The target is a two-component transcriptional regulator from Candidatus Kaiserbacteria.

Target sequence: MNEEKKHILIVEDEPEIRAIYAHKLTDSGFSVLTAPSGKEGLAAALQHQPDLVLLDILMADLSGIEVLKQLRAHDEWGAHVPVILLTNVNPIEAMGEVIGKDVVDAMPTYYLVKASNDPSEVVAKISEVLAEPIT

Starting minibinder sequence: SEEEEEINRKLQKLLEKIEKVVEELEERQKKGDKKSRKKVREAAKFLRNFLKQILEAYPNMSEENRKMIERLIERLIRIVAAQ

Predicted complex (target, then binder):
């Protein structure tokens, strides 16, 4: 049938958190994909080209920062797809890793702290990011 | 406090890194390369929003760090507006 829903990829290795966001985003009218690891998240992003990636930083196999870097470097879609980083690390430390000497071309779209943002606030930010005009 | 001093020290180091990125964005903007323009705008918008979040999250930061953030935000606003 008609498929006007935006597709969100959730890359999160903790299953309870992944389920909470998948449920909340589905209830908010999004079509949701999930990945339980950094490597699976990167592969899913490149294969499915979602409209936005919600990306955890701390993952054992491939950190979200590395996923972001590889995504931005892969092709033109990856270079510009909206990515929201969502992490429990305080913003100064997390961004110290993102803003290193080699990340001018690998910036996320937005950064959110899990402990400071309940799932409804994260969904609201996703909606706001997806509503912004594209040049 | 000791915790506040540590936060200010880490923030200062981060802001120095961000300033180098802002300098590179300004350089790319001056070149006027069309392929770079979208990336420059996207990076500048992210950094501007991130620095605003830092101001809100750390209201007790040092005066030096606050002033540096405000100057960086102004530079980033100009980058975004010029696009």
């Amino acid at each position: 049938m008609n498929e006007e829903k935006k597709h969100i990829l959730i890359v999160e290795d903790e299953p309870e958190i992944r389920a909470i966001y998948a449920h909340k985003l589905t209830d908010s009218g999004f079509s949701v994909l999930t990945a339980p690891s950094g490597k699976e998240g990167l592969a899913a992003a490149l294969q499915h080209q979602p409209d936005l990636v919600l990306l955890d930083i701390l993952m054992a196999d491939l950190s979200g920062i590395e996923v972001l870097k590889q995504l931005r470097a892969h092709d033109e879609w990856g270079a510009h797809v909206p990515v929201i980083l969502l992490t429990n690390v305080n913003p100064i430390e997390a961004m110290g890793e993102v803003i290193g000497k080699d990340v001018v071309d690998a910036m996320p779209t937005y950064y959110l702290v899990k402990a400071s943002n309940d799932p409804s606030e994260v969904v609201a930010k996703i909606s706001e990011v997806l509503a912004e005009p594209i040049t | 406090s000791e915790e506040e001093e540590e936060i200010n020290r880490k923030l200062q180091k981060l802001l120095e890194k961000i300033e180098k990125v802002v300098e590179e964005l300004e350089e790319r903007q001056k070149k006027g390369d069309k392929k770079s323009r979208k990336k420059v705008r996207e990076a500048a918008k992210f950094l501007r929003n991130f620095l605003k979040q830092i101001l809100e999250a750390y209201p007790n930061m040092s005066e030096e760090n606050r002033k540096m953030i405000e100057r960086l935000i102004e530079r980033l606003i100009r980058i975004v507006a010029a696009q």

All structures and binding effects described here were computed, and none has been checked by experiment.

The first mutant combined L11F, R28N and K38H, and predicted affinity fell sharply from the baseline, the starting design. In the binder's first helix, F11 still lay against target I92, but the short, neutral N28 lost arginine's salt bridge to target D105 and its packing against V104. In the second helix, H38 only grazed target H80, where lysine had packed. Either loss could have contributed.

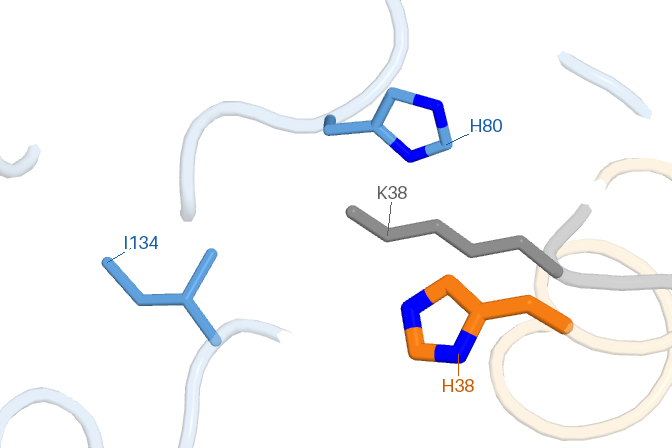
K38H near target H80 and I134, with the old side chain in gray, the new one in orange and target residues in blue. Only one of the repeated predictions is pictured each time, with dashes for its possible hydrogen bonds; some don't hold up in repeat predictions, and the text doesn't count them.

K39Q, F46M and Y58R together caused a large drop in predicted affinity. Q39 gave up lysine's hydrogen bonds to the target backbone at A79 and D105. Farther along the second helix, M46 kept target M95, M107 and P108 but traded Y110 for T109. In the following loop, R58 lost tyrosine's packing against target P91 and I92, a nonpolar surface probably ill suited to a charge.

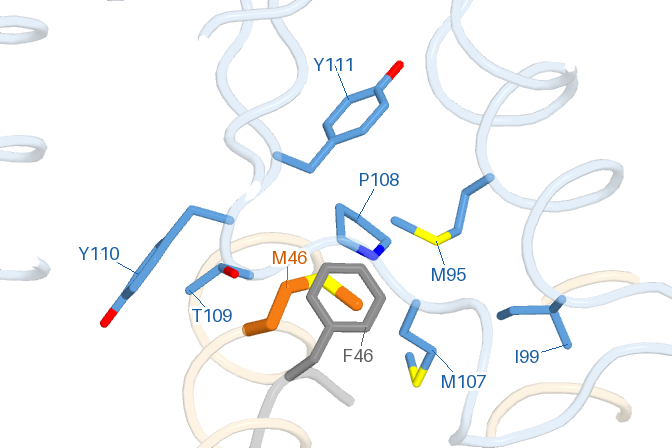
F46M among target M95, M107, P108, T109 and Y110.

With K10Y, E24Y and Y58F, predicted affinity fell steeply. Y10 remained at the edge of the interface, Y24 still met target V104, and F58 still covered target P91 and I92. Binder K39 lost its hydrogen bond to the backbone of target D105, but these modest changes did not explain so large a fall.

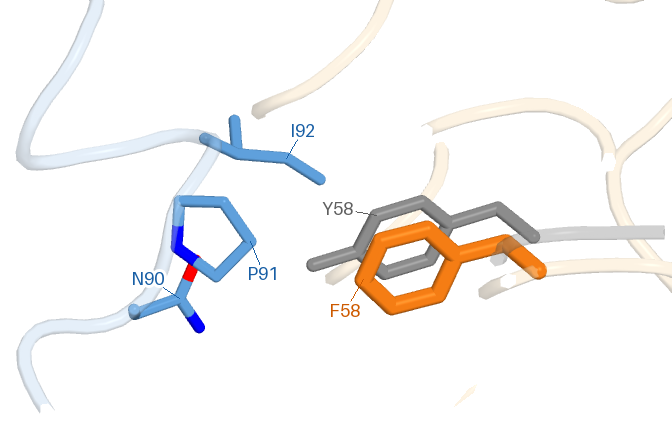
Y58F beside target N90, P91 and I92.

The pair K10D and A82G left predicted affinity about the same, and the baseline was retained. Residue 10 only brushed target I92 with either charge, and residue 82, in the third helix, had no lasting contact before or after. Their peripheral positions probably explained the tolerance.

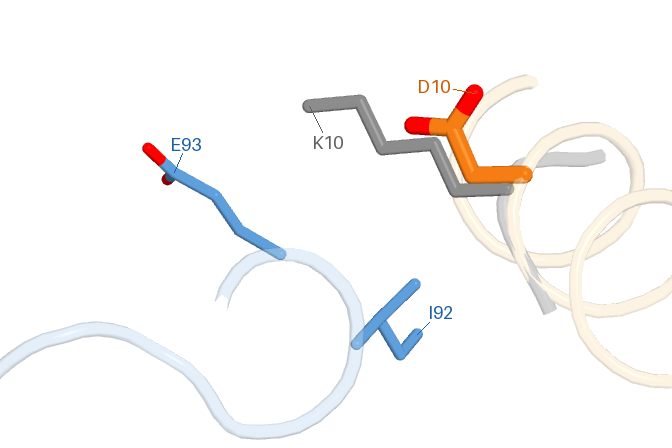
K10D near target I92 and E93.

A mutant carrying L14F, K17L and F46L had far lower predicted affinity. In the baseline, L14 rested on target I92 and M95, K17 skimmed target G96 and I99, and F46 spanned target M95, M107, P108 and Y110. The mutant could not be placed reliably, so its contacts were unknown. Crowding at 14 and loss of the broad ring at 46 were both plausible causes.

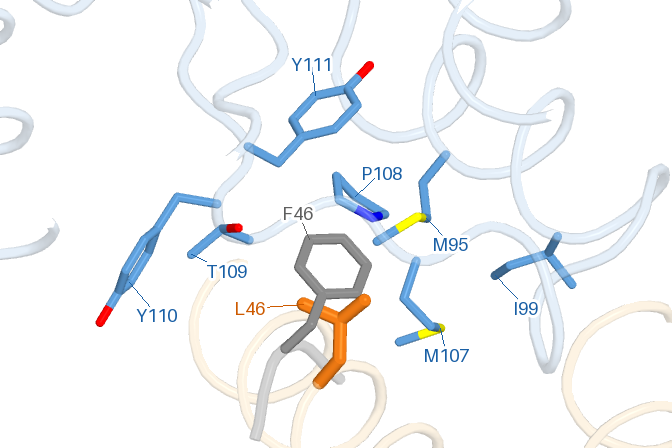
F46L with target M95, M107, P108 and Y110.

Introducing L11P, L14G and E42P lowered predicted affinity greatly. Both leucines' packing against target I92 disappeared, as did the hydrogen bond from E42 to target H80. The binder shifted, and the G14 backbone bonded to target E93. Proline interrupts helical hydrogen bonding and glycine adds flexibility, so weakened helices may have compounded the loss of side chains.

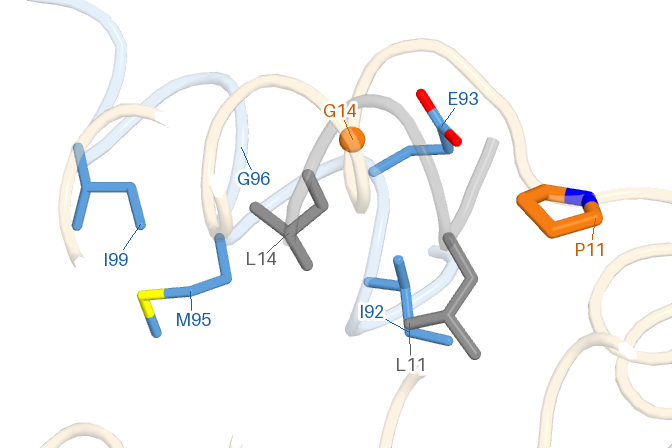
L14G and L11P opposite target I92, E93 and M95.

After F50K and Y58F, predicted affinity was far below the baseline. F50, in the second helix, had lain against target P91 and M95, next to the patch covered by Y58. No dependable binding arrangement emerged for the mutant. Y58F removed only a hydroxyl, so placing a charged lysine on that nonpolar surface seemed the likelier cause.

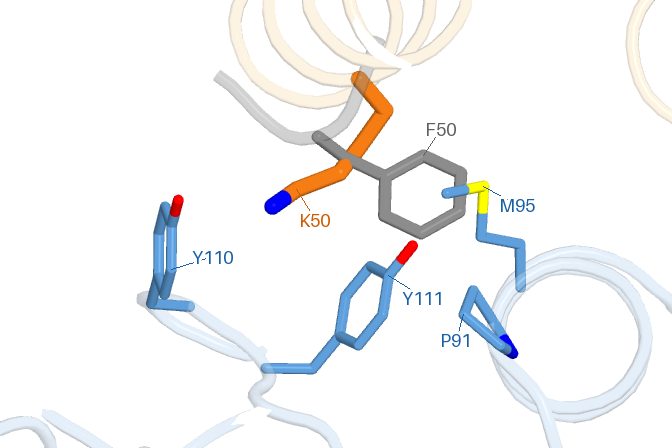
F50K facing target P91, M95, Y110 and Y111.

E42Y with L47E also produced a large fall in predicted affinity. Y42 left target H80, hydrogen-bonded to target R72, T109 and the M107 backbone, and reached I134. E47 still touched target M107, but brought a carboxylate where leucine had offered hydrocarbon. The cost of shielding that charge from water may have outweighed the new bonds.

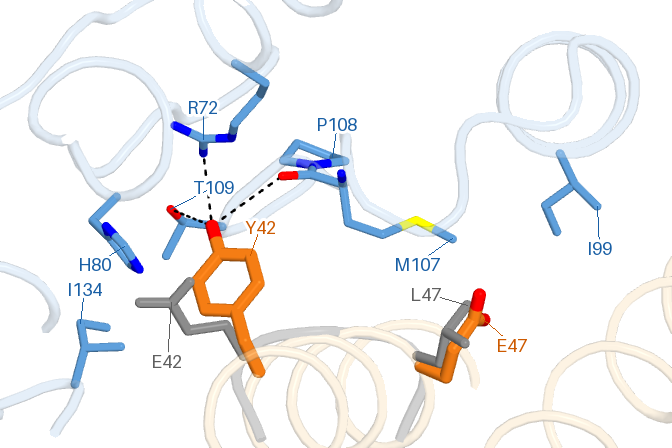
E42Y and L47E with target R72, H80, M107, T109 and I134.

When E42Y was paired with I18W, predicted affinity again dropped steeply. The bulky W18 extended the first helix's contact from target I99 to M95 and V98, while Y42 exchanged the bond to target H80 for packing against I134. Binder K38 lost target H80 too. Both E42Y mutants thus disturbed this region, although neither isolated the substitution.

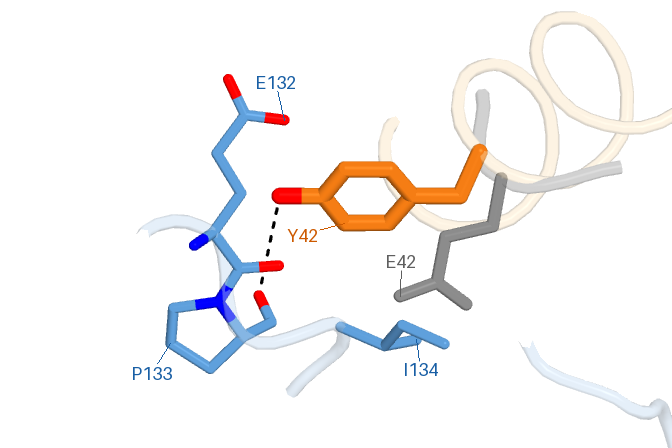
E42Y near target E132, P133 and I134, with the old binder laid onto the new pose.

Combining F46L and Y58W cut predicted affinity severely. The modeled complex was too uncertain to reveal new contacts. Leucine may have underfilled the space F46 occupied between target M95 and Y110, or tryptophan may have been too large for tyrosine's place on target P91 and I92.

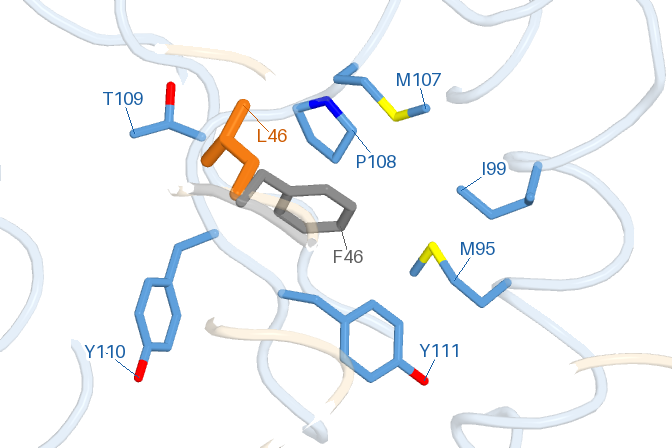
F46L near target M95, M107, P108 and Y110, with the mutant laid onto the earlier design's pose.

For L14Y and E24R, predicted affinity fell, though less drastically. Y14 kept target I92 but touched G96 instead of M95, and R24 retained little of glutamate's packing against target V104. New contacts from the second helix to target Y110 and Y111 apparently did not compensate for these changes in the first.

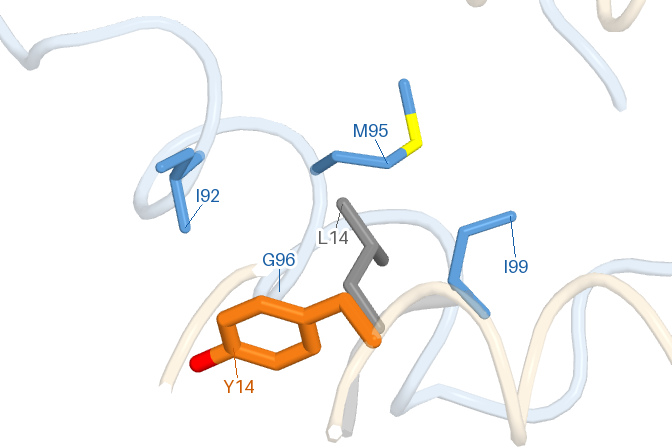
L14Y beside target I92, M95, G96 and I99.

The substitutions K17H, K38E and F46Q sent predicted affinity far down. K17 had been marginal and K38 had leaned on target H80, but the mutant gave no trustworthy structure for comparison. A polar amide was probably a poor match for the largely nonpolar surroundings of F46. Methionine, leucine and glutamine there had now all accompanied large falls, always alongside other substitutions.

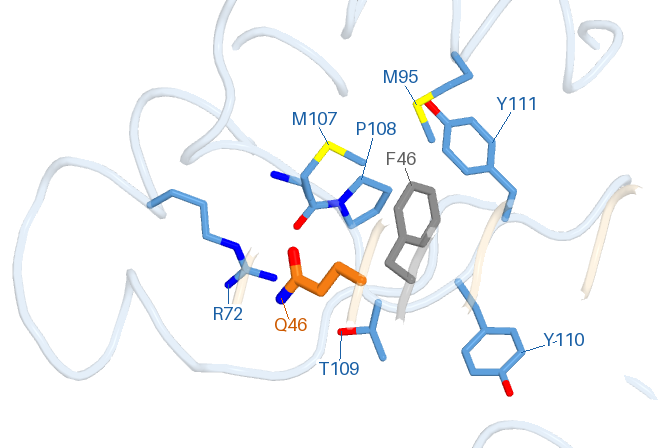
F46Q among target M95, M107, P108 and Y110.

R37K plus Y58F made no appreciable difference to predicted affinity. Neither side chain at 37 engaged the target consistently, and F58 covered target P91 and I92 as tyrosine had. The hydroxyl therefore looked dispensable, which pointed to the accompanying substitutions as the trouble in earlier Y58F mutants.

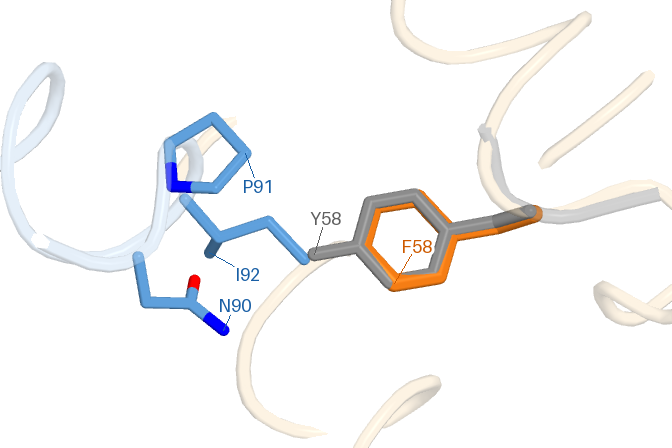
Y58F with target N90, P91 and I92.

With I7T and Y58F, predicted affinity held roughly steady. Residue 7, early in the first helix, made only glancing contact with target I92 as either isoleucine or threonine. The ring at 58 again kept its packing. Neither substitution was carried forward.

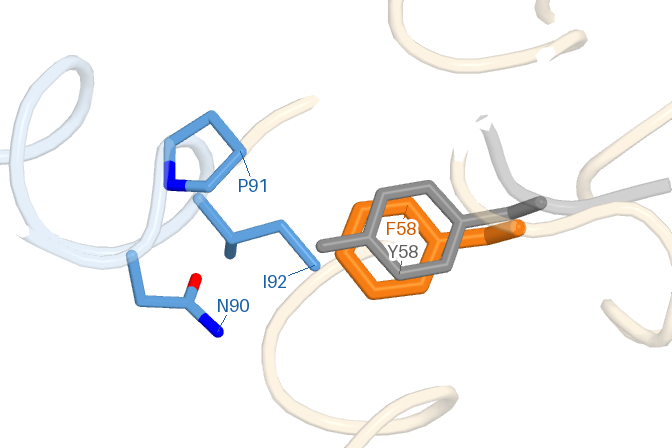
Y58F next to target N90, P91 and I92.

The K10L, E42Q and Q53L mutant was about level with the baseline in predicted affinity. Residue 10 stayed peripheral, and Q42 lost the hydrogen bond to target H80. L53 gave up target Y110 and a bond to the Y111 backbone for packing on P91, while binder N49 gained a hydrogen bond to target Y110. Gains and losses may have balanced, and neither lost bond appeared indispensable.

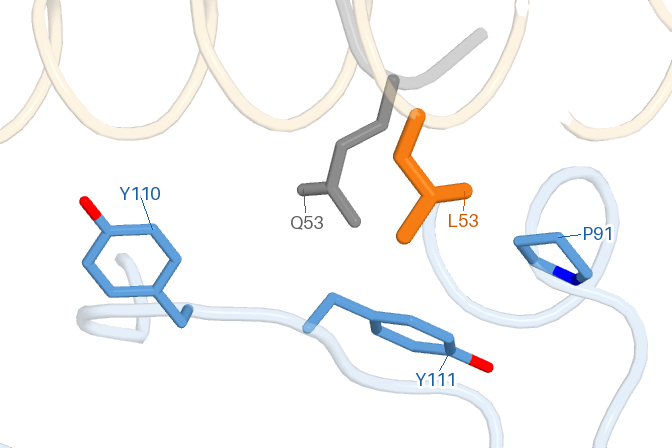
Q53L near target P91, Y110 and Y111.

Making K10N, F46L and F50V together reduced predicted affinity heavily. The two phenylalanines, one helical turn apart, had shared target M95 and covered the surface from P91 to Y110. No reliable placement was found with the smaller side chains. Since position 10 had tolerated other changes, loss of the rings was the more likely explanation.

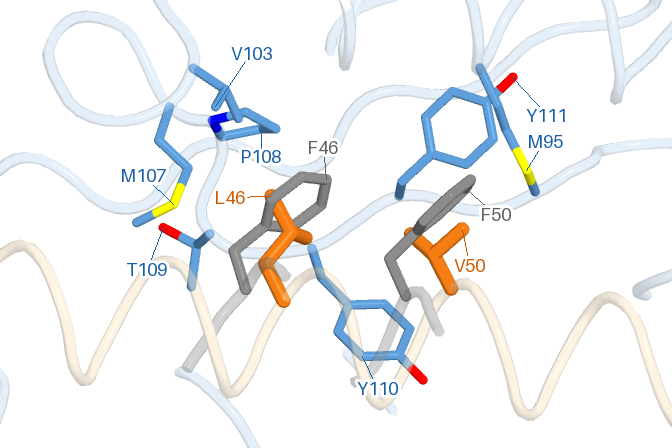
F46L and F50V with target M95, M107, P108, Y110 and Y111.

K10N, K38P and F50L lowered predicted affinity. L50 kept target M95 but no longer reached P91. P38 left target H80 and scarcely met I134, and nearby binder K39 and E42 each lost a hydrogen bond. Both reduced coverage at 50 and a proline in the second helix could have played a part.

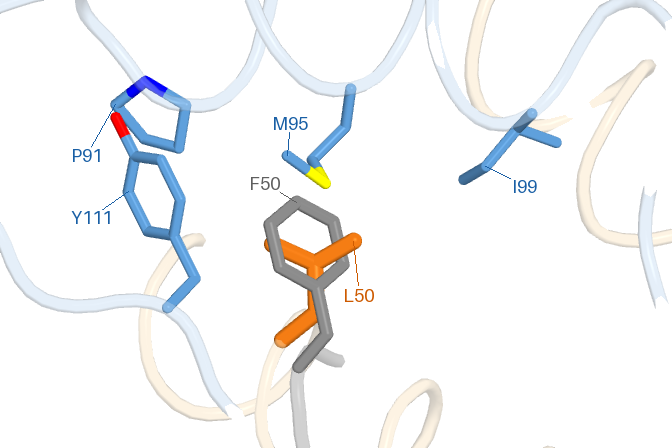
F50L beside target P91, M95, I99 and Y111.

With K38R, Q53M and A57E, predicted affinity rose, and this mutant became the baseline. R38 kept lysine's packing against target H80 and added a hydrogen bond to it. M53 exchanged glutamine's contact with target Y110 and bond to the Y111 backbone for packing against P91 and Y111, a fitting role for a flexible nonpolar chain. E57 hydrogen-bonded to target S116, where alanine had made no lasting contact. Binder N49 also gained a bond to target Y110, and binder F50 reached target Y111. No single substitution could be credited.

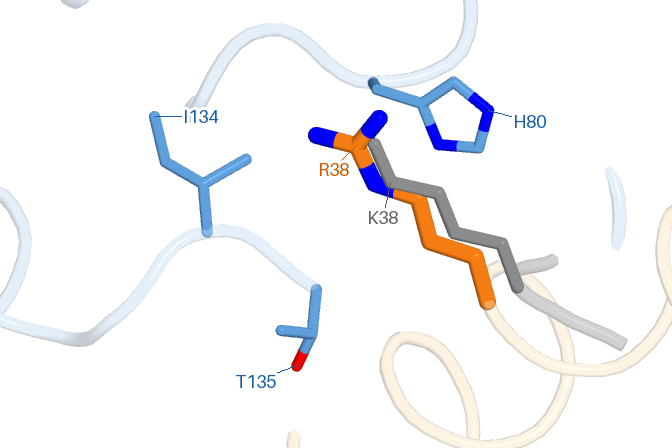
K38R near target H80, I134 and T135.

Adding I7T and A43T to that baseline raised predicted affinity further, and both were kept. A43 had only skimmed target V104 and M107, whereas the larger threonine settled against M107, as did binder V21. T7 remained marginal, and some packing was lost, including binder I18 on target I99 and binder L25 on target V104. Because I7T had appeared in a neutral mutant, better filling around target M107 was the likelier source of the gain, although A43T was never tried alone.

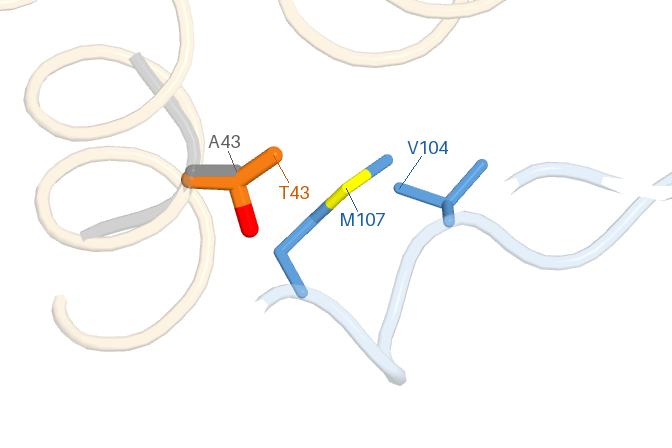
A43T beside target V104 and M107.

The best design overall carried I7T, K38R, A43T, Q53M and A57E, and its predicted affinity was far above that of the starting design.

Final sequence: SEEEEETNRKLQKLLEKIEKVVEELEERQKKGDKKSRRKVRETAKFLRNFLKMILEEYPNMSEENRKMIERLIERLIRIVAAQ

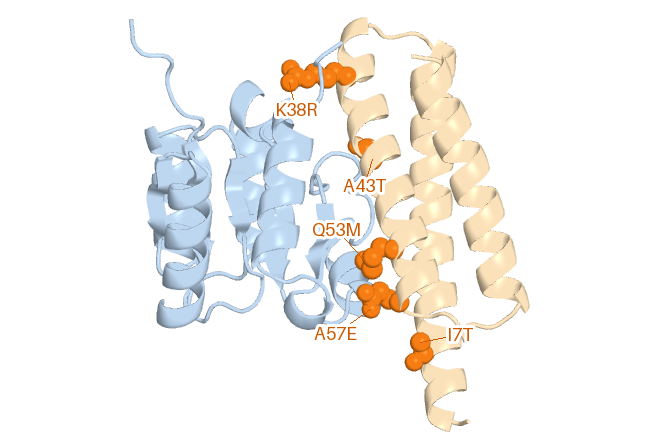
The final complex, with the target in pale blue, the binder in pale orange and side chains that differ from the start as orange spheres.

The predictions favored a nonpolar binder face across target P91, I92, M95, M107, P108, Y110 and Y111. Phenylalanines at binder positions 46 and 50 formed its center, supported by leucines at 11 and 14 and by tyrosine or phenylalanine at 58. The improved mutants extended this face with methionine at 53 and threonine at 43. Around it, they favored long polar side chains: arginine at 28 for target D105, lysine at 39 for the target backbone at A79 and D105, arginine at 38 and glutamate at 42 for target H80, and glutamate at 57 for target S116. Binder positions 7, 10, 37 and 82 accepted at least some changes.

The predictions disfavored replacing the rings at 46 and 50, putting charges at 47, 50 or 58, adding aromatic bulk at 14, 18 or 42, and placing proline or glycine in the contacting helices. Because every mutant combined substitutions, these preferences remained inferences about the individual positions.